The target is a bacterial DUF5659 domain-containing protein, or possibly one domain of it.

Target sequence: MKKPLAFHDIYCVAFADLKGIPIKLTREGNRVIFLLPDEPNTYRVLGEFNNNPSLPLLDFVTHLKKIRAQMIALRG

Starting nanobody, numbered sequentially like the target: QVQLQESGGGLVQAGGSLRLSCAASGNISSIDSTGWYRQAPGKEREFVAAIFTNGIPVYADSVKGRFTISRDNAKNTVYLQMNSLKPEDTAVYYCASNFRTYWGQGTQVTVSS

Predicted complex (target, then binder):
Amino acid sequence: MKKPLAFHDIYCVAFADLKGIPIKLTREGNRVIFLLPDEPNTYRVLGEFNNNPSLPLLDFVTHLKKIRAQMIALRG
Amino acid sequence: QVQLQESGGGLVQAGGSLRLSCAASGNISSIDSTGWYRQAPGKEREFVAAIFTNGIPVYADSVKGRFTISRDNAKNTVYLQMNSLKPEDTAVYYCASNFRTYWGQGTQVTVSS
């Protein structure tokens, strides 16, 4: 129901993706921005990210590479 | 690039209050969130509070109910109102934006017993 949250930071978005938050990408001019749902679960996950969580490092890297690949494909 | 400048630190007695400010300049449109981290001597830098561009705040458990983060979009400034201060709150407080991407130089908060 609410307008999605727009983010520029790929690192918080990759963490959100790892945690199962649905991520949309869209073009804004020559840039790609990341859209996250404006709901309580999103804020909980982003708060967790702020607390410097422990997680399997390479799982995070996998999600980061996935989001980056999607970003590149959308720009191209 | 984003530049962040903290102000408002100082010495205060336990139970007292301080308000920290973080003024942002540069590429303001790229800021997704702004927040505060703190580092006491010999300890790791820890999250305190952050606020997203839509005004929704998040807090570390240790400060909930005592600290309030807010933003003034006209001034590109984020505030941390710190109430009921404890000696354990003594630290250098750093403003940061975009989840540890851009940092201020820090402001000392000292809470005496």

Every structure and binding outcome here comes from prediction, and nothing has been measured.

## Design 1: CDR1 and CDR3

The S30Y/D32W/R100L variant is predicted to bind far worse than the starting nanobody, our first working design. In the starting model, the binder's Asp32 rests against target Phe7 and His8, and hydrogen bonds to His8 and the backbone of the His8–Asp9 loop. Binder Ser30 grazes that loop, while Arg100 leans on target Asn52. The variant cannot be placed reliably. Tryptophan cannot accept hydrogen bonds as aspartate does, which may explain the loss, though three simultaneous swaps leave the cause open.

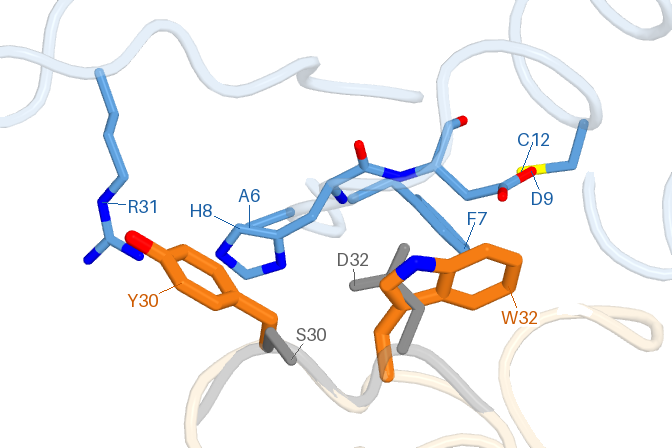
D32W and S30Y are overlaid on the earlier pose near target Phe7, His8 and Asp9, with old side chains gray, new ones orange and target residues blue. Only one of the repeated predictions is pictured each time, with dashes for its possible hydrogen bonds; a bond that most other predictions lack is treated as absent in the text.

## Design 2: All three CDRs

Against the working design, D32N/F52S/F99L likely loses heavily on binding. The binder's Phe52 normally touches target Phe7, Tyr43 and Leu46, while Phe99 nestles among target Phe7, Asp9, Cys12, Phe49 and Asn50. Removing both rings and neutralizing Asp32 plausibly weakens several supports at once, and no trustworthy pose emerges.

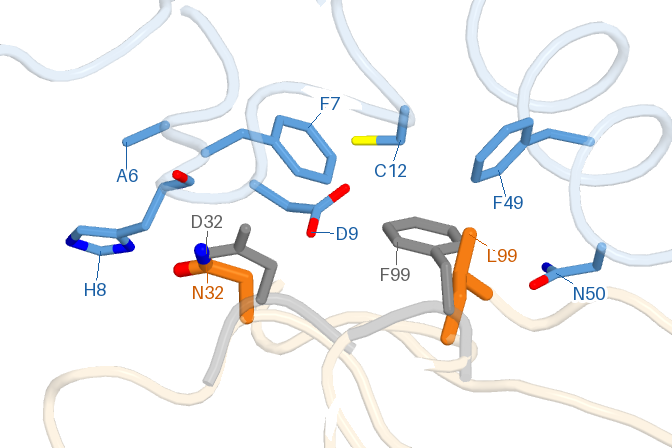
F99L and D32N are overlaid on the earlier pose near target Phe7, His8, Cys12 and Phe49.

## Design 3: CDR2 and CDR3

The predicted interface after A50F/N54D/R100G is much less stable, with no dependable pose. The binder's small Ala50 lies just within reach of target Asn50, where a ring might not fit. Binder Asn54 touches target Leu5 and hydrogen bonds to Tyr43, and aspartate would bring a negative charge near target Asp38. Glycine also removes the side chain that met target Asn52. Any of these could matter.

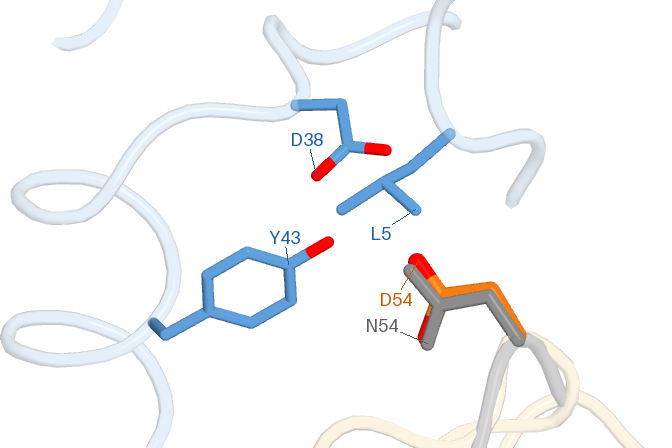
N54D is overlaid on the earlier pose beside target Leu5, Asp38 and Tyr43.

## Design 4: CDR1 and CDR2

Modeling S30Y/D32Y/F52T suggests severely impaired binding. Two bulky tyrosines arrive beside the target's His8 loop, one replacing the hydrogen-bonding Asp32, while threonine shortens the side chain facing target Tyr43 and Leu46. Crowding at the loop is a reasonable guess, but the pose is too uncertain to check.

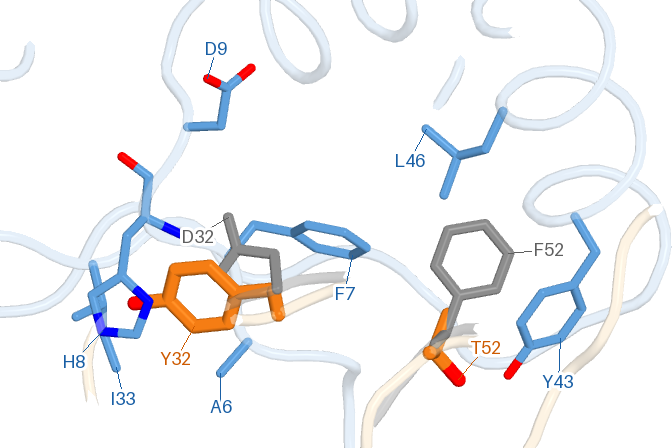
D32Y and F52T are overlaid on the earlier pose near target Phe7, His8, Tyr43 and Leu46.

## Design 5: Positions 32, 54 and 58

Following D32N/N54H/V58A, predicted binding drops sharply and the pose becomes unreliable. Asparagine keeps the size of the binder's Asp32 but trades an acceptor oxygen for a donor group, perhaps a poor match for backbone NH groups in the target loop. Histidine may also disturb the hydrogen bond to target Tyr43, and alanine trims the valine that rested on target Gly47.

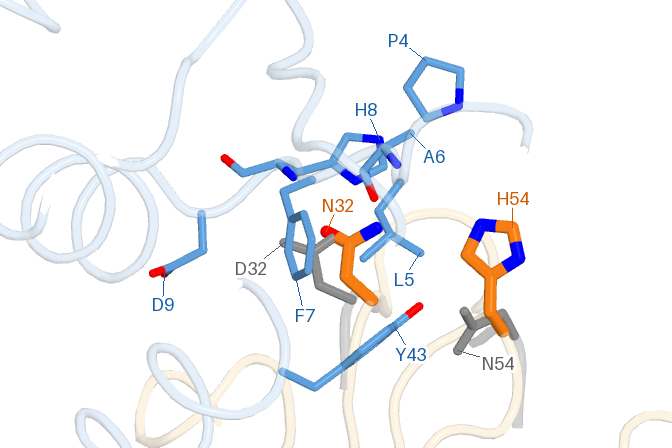
D32N and N54H are overlaid on the earlier pose near target Leu5, His8, Asp9 and Tyr43.

## Design 6: Positions 29, 52 and 58

The S29F/F52Y/V58I variant looks like a worse binder than the working design in the prediction. The binder's Phe29 only brushes target His8, as serine did. Tyr52 keeps the old ring's contacts and adds a hydrogen bond to target Asn50, while Ile58 leans on target Tyr43 instead of Gly47. These contacts do not explain the decline.

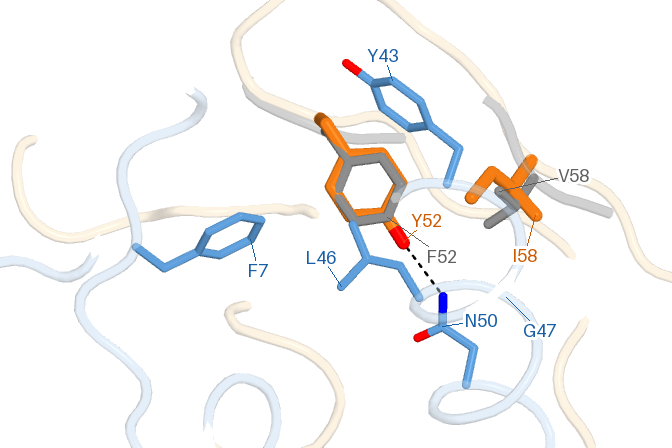
F52Y and V58I are shown with target Phe7, Tyr43, Leu46, Gly47 and Asn50.

## Design 7: Positions 33, 56 and 58

Against the working design, S33E/I56V/V58Q likely wins on binding. The binder's Gln58 replaces valine's contact on target Gly47 with hydrogen bonds to target Asn50 and the Tyr43 backbone. Val56 still meets Tyr43, and Glu33 just reaches Asn50, where serine had no steady contact.

Elsewhere, the binder's Ser30 backbone bonds to target His8, Arg100 trades its contact with target Asn52 for a bond to the Asn50 backbone, and Asn54 leaves target Leu5. This helical face seems to welcome polar partners, although no swap can be credited alone. All three carry forward.

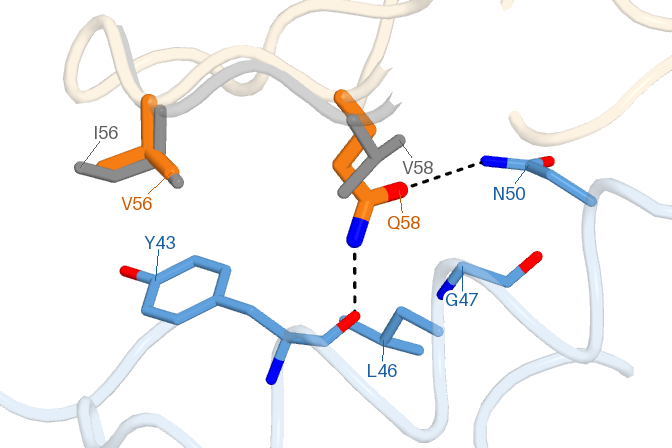
V58Q and I56V are shown with target Tyr43, Leu46, Gly47 and Asn50.

## Design 8: Positions 30, 34 and 58

The modeled interface after S30E/T34I/Q58N is more stable. The binder's shorter Asn58 gives up the bond to the target's Tyr43 backbone, keeps the one to Asn50, and settles against Gly47. Glu30 retains the backbone bond to target His8, and position 34 has no steady target contact before or after. A snugger fit at 58 may help, but the source of the gain is unclear. This becomes the working design.

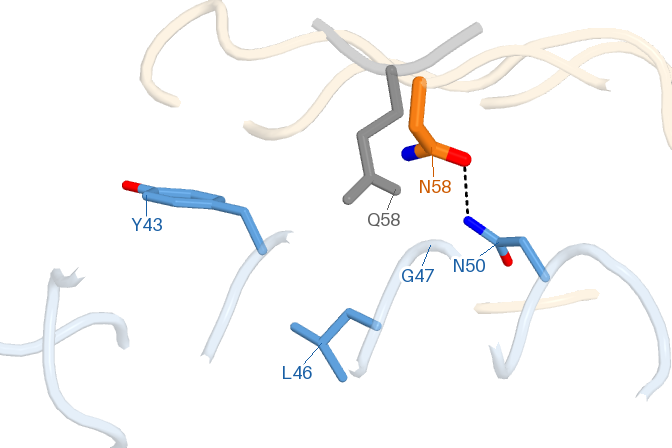
Q58N is shown with target Tyr43, Leu46, Gly47 and Asn50.

## Design 9: Position 56

V56L is modeled next, and it appears to impair binding. Both binder side chains rest on target Tyr43, so the contacts offer no explanation. Valine branches nearer the backbone and may suit the local shape better than the longer leucine. Val56 stays.

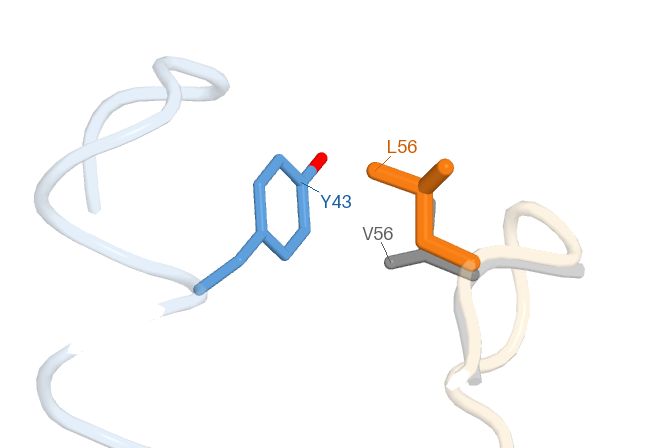
V56L is shown beside target Tyr43.

## Design 10: Position 98

Following N98G, the complex shows weaker predicted binding. Position 98 of the binder only skims target Asp9 either way, yet hydrogen bonds vanish elsewhere, from the binder's Glu30 backbone to target His8 and from Asn58 to target Asn50. Asn98 may help hold the binding loops in place, a job glycine would do poorly.

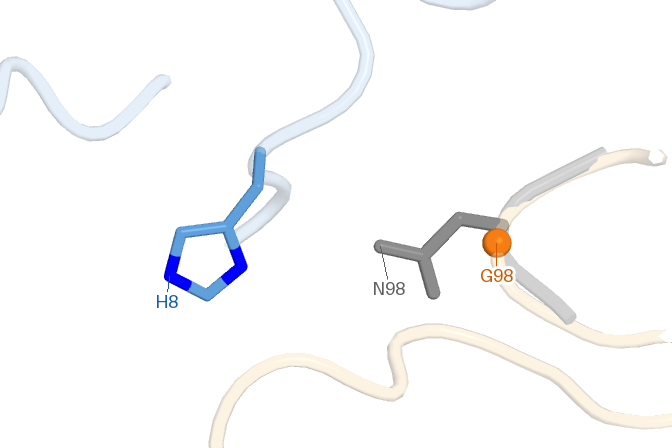
N98G is shown near target His8.

## Design 11: Position 52

The F52A variant is predicted to bind about as well as the working design, which stays unchanged. Alanine loses the ring's packing against target Phe7, Tyr43 and Leu46 and makes no steady contact. The binder's Phe52 therefore seems to contribute less than its position suggests, and its removal is a doubtful explanation for designs 2 and 4.

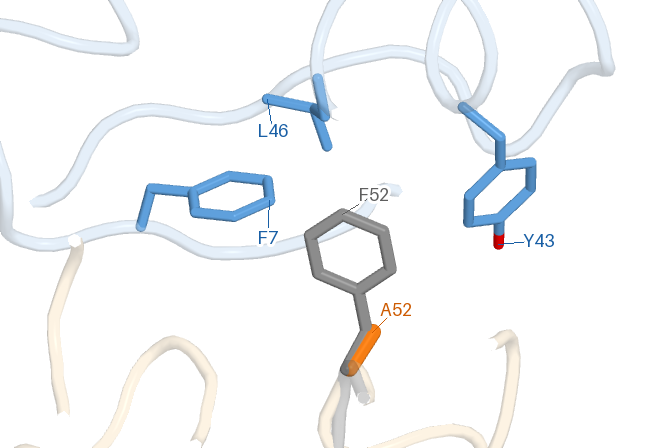
F52A is shown with target Phe7, Tyr43 and Leu46.

## Design 12: Positions 32, 33 and 99

Against the working design, D32Y/E33R/F99K likely loses on binding by a wide margin. No credible pose remains. The binder gives up Asp32's bonds to the target loop, reverses a charge near target Asn50, and puts lysine where a ring met target Phe7, Cys12 and Phe49. Burying a charge among those nonpolar groups would probably be costly.

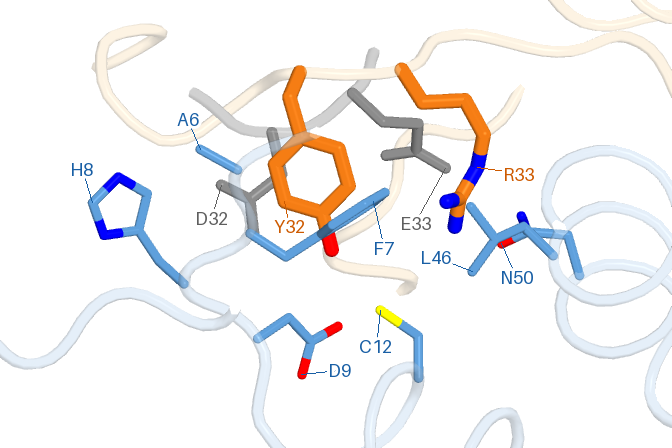
D32Y and E33R are overlaid on the earlier pose near target His8, Asp9 and Asn50.

## Design 13: Positions 29, 54 and 98

The interface after S29N/N54S/N98A is predicted to be less stable. The binder's Ser54 keeps the hydrogen bond to target Tyr43 and also packs against it, while positions 29 and 98 remain peripheral. However, target His8 loses its bond to the binder's Glu30 backbone, along with packing and a side-chain bond from Asp32. As in design 10, replacing Asn98 coincides with a looser hold on His8, though here other swaps could be responsible.

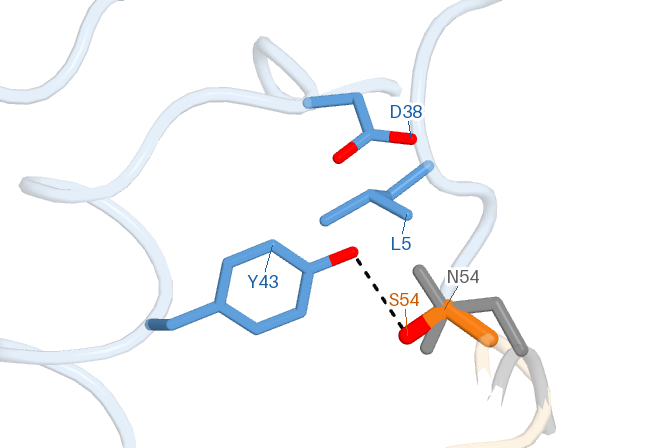
N54S is shown with target Leu5, Asp38 and Tyr43.

## Design 14: A swap in CDR2

In the model, F52Y appears to enhance binding. The binder's Tyr52 leaves target Phe7 but keeps Tyr43 and Leu46, and gains a hydrogen bond to Asn50. Binder Glu33 now bonds to Asn50 too, Asn58 switches from Asn50 to the Tyr43 backbone, and Asn54 regains target Leu5.

Since alanine matched phenylalanine, the benefit plausibly comes from the hydroxyl and the rearranged bonds around it. The same swap was part of design 6, where its companions or the different background may have masked a gain. Tyr52 joins the working design.

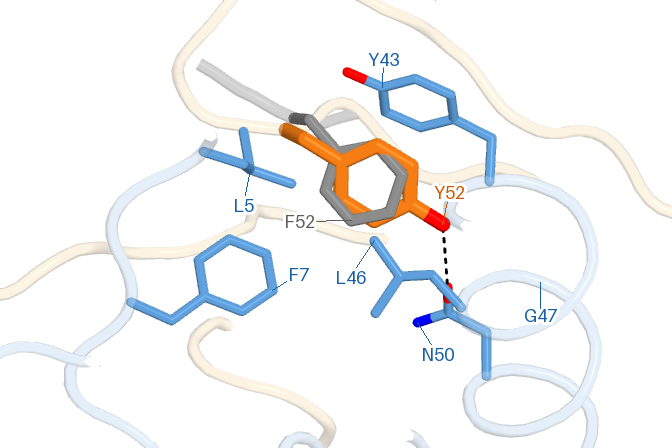
F52Y is shown with target Phe7, Tyr43, Leu46 and Asn50.

## Design 15: Positions 32, 58 and 98

Following D32Y/N58D/N98M, predicted binding is greatly impaired, with no convincing pose. The binder again loses Asp32's loop bonds and the possible support of Asn98. Aspartate at 58 also lacks the donor group with which asparagine probably bonds to the target's Tyr43 backbone.

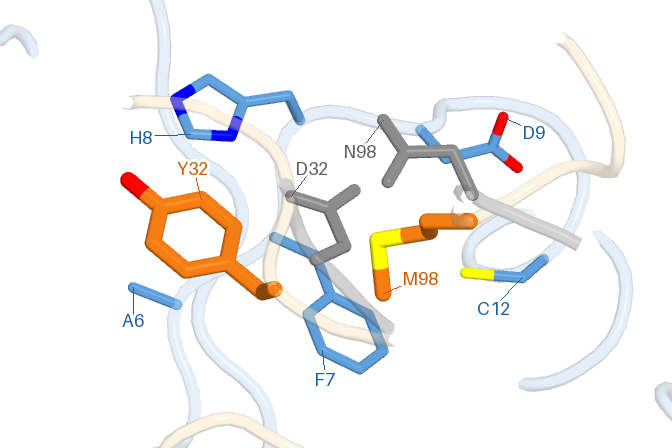
D32Y and N98M are overlaid on the earlier pose near target Phe7, His8 and Asp9.

## Design 16: Positions 52, 58 and 101

The Y52L/N58W/T101V variant looks like a much worse binder than the working design in the model. The binder's Leu52 shifts to target Leu5 and Phe7, losing the Asn50 bond. Trp58 covers target Tyr43, Leu46 and Asn50 and bonds to Asn50, but drops the Tyr43 backbone bond. Val101 loses threonine's faint contact with target Asp9.

Binder Phe99 moves from Asp9 toward Leu46, Asn54 leaves Leu5, and Arg100 bonds to the Asn50 backbone. The bulky tryptophan may gain its contacts by displacing a better arrangement.

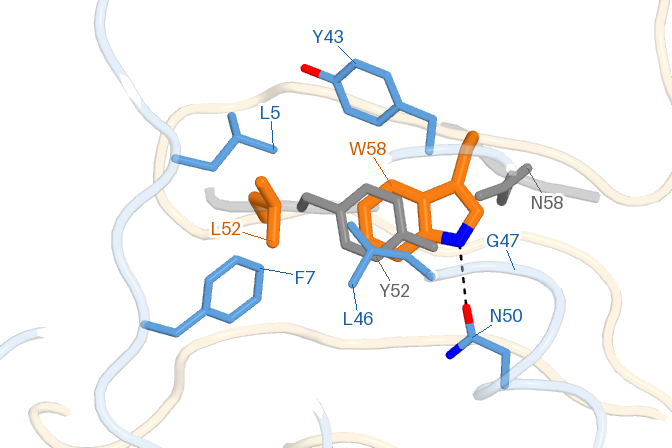
Y52L and N58W are shown with target Leu5, Phe7, Tyr43, Leu46 and Asn50.

## Design 17: Positions 52, 56 and 99

Against the working design, Y52F/V56I/F99D likely suffers a large loss in binding. The binder's Asp99 merely grazes target Asp9, a like charge, and abandons the site phenylalanine filled. Phe52 touches only target Phe7, while Ile56 still meets Tyr43. Asn58 trades the Tyr43 backbone for target Asn50, and Asn54 loses Leu5. The first two swaps restore residues present in the confidently modeled starting complex, so F99D is the leading suspect, though it is not isolated.

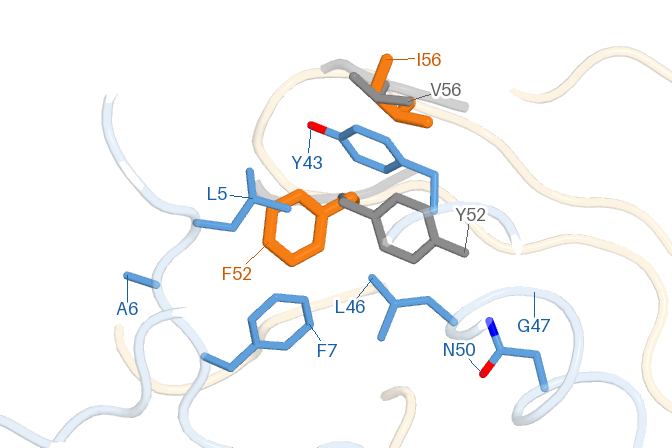
Y52F and V56I are shown with target Phe7, Tyr43, Leu46 and Asn50.

## What the predictions favor

The best overall is design 14, carrying S30E/S33E/T34I/F52Y/I56V/V58N. It has a confidently modeled interface and is predicted to bind far better than the starting nanobody.

Final sequence: QVQLQESGGGLVQAGGSLRLSCAASGNISEIDEIGWYRQAPGKEREFVAAIYTNGVPNYADSVKGRFTISRDNAKNTVYLQMNSLKPEDTAVYYCASNFRTYWGQGTQVTVSS

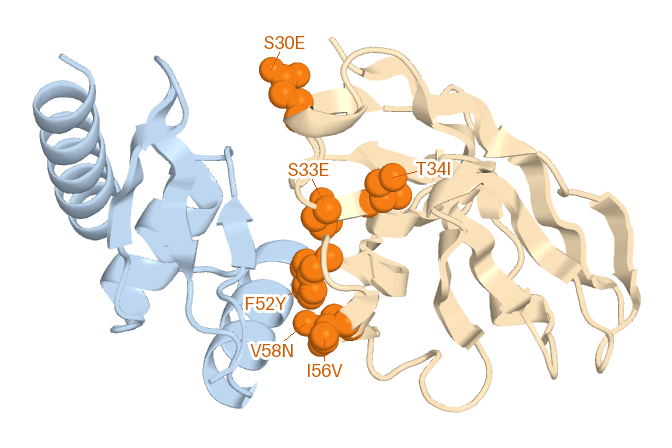
The whole final complex shows the target in pale blue and the binder in pale orange, with side chains that differ from the start as orange spheres.

The predictions favor a small acidic residue at binder position 32 for the target's His8–Asp9 loop, and an aromatic ring at 99 against target Phe7, Cys12 and Phe49. Every design replacing either fares far worse, though always with other swaps present. In the final model, binder Glu30 also forms a salt bridge with target Arg31, and framework Phe47 rests on target Asn50 and Asn51.

Along the target's Tyr43–Asn50 helix, the models favor hydrogen bonding with modest packing. Binder Tyr52 and Glu33 bond to Asn50, Asn54 and Asn58 bond to Tyr43 and its backbone respectively, and compact Val56 sits against Tyr43.

The predictions argue against leucine at binder position 56 and glycine at 98, where asparagine seems useful despite hardly touching the target. With less certainty, they also discourage bulky rings at 32 or 58 and a charge at 99.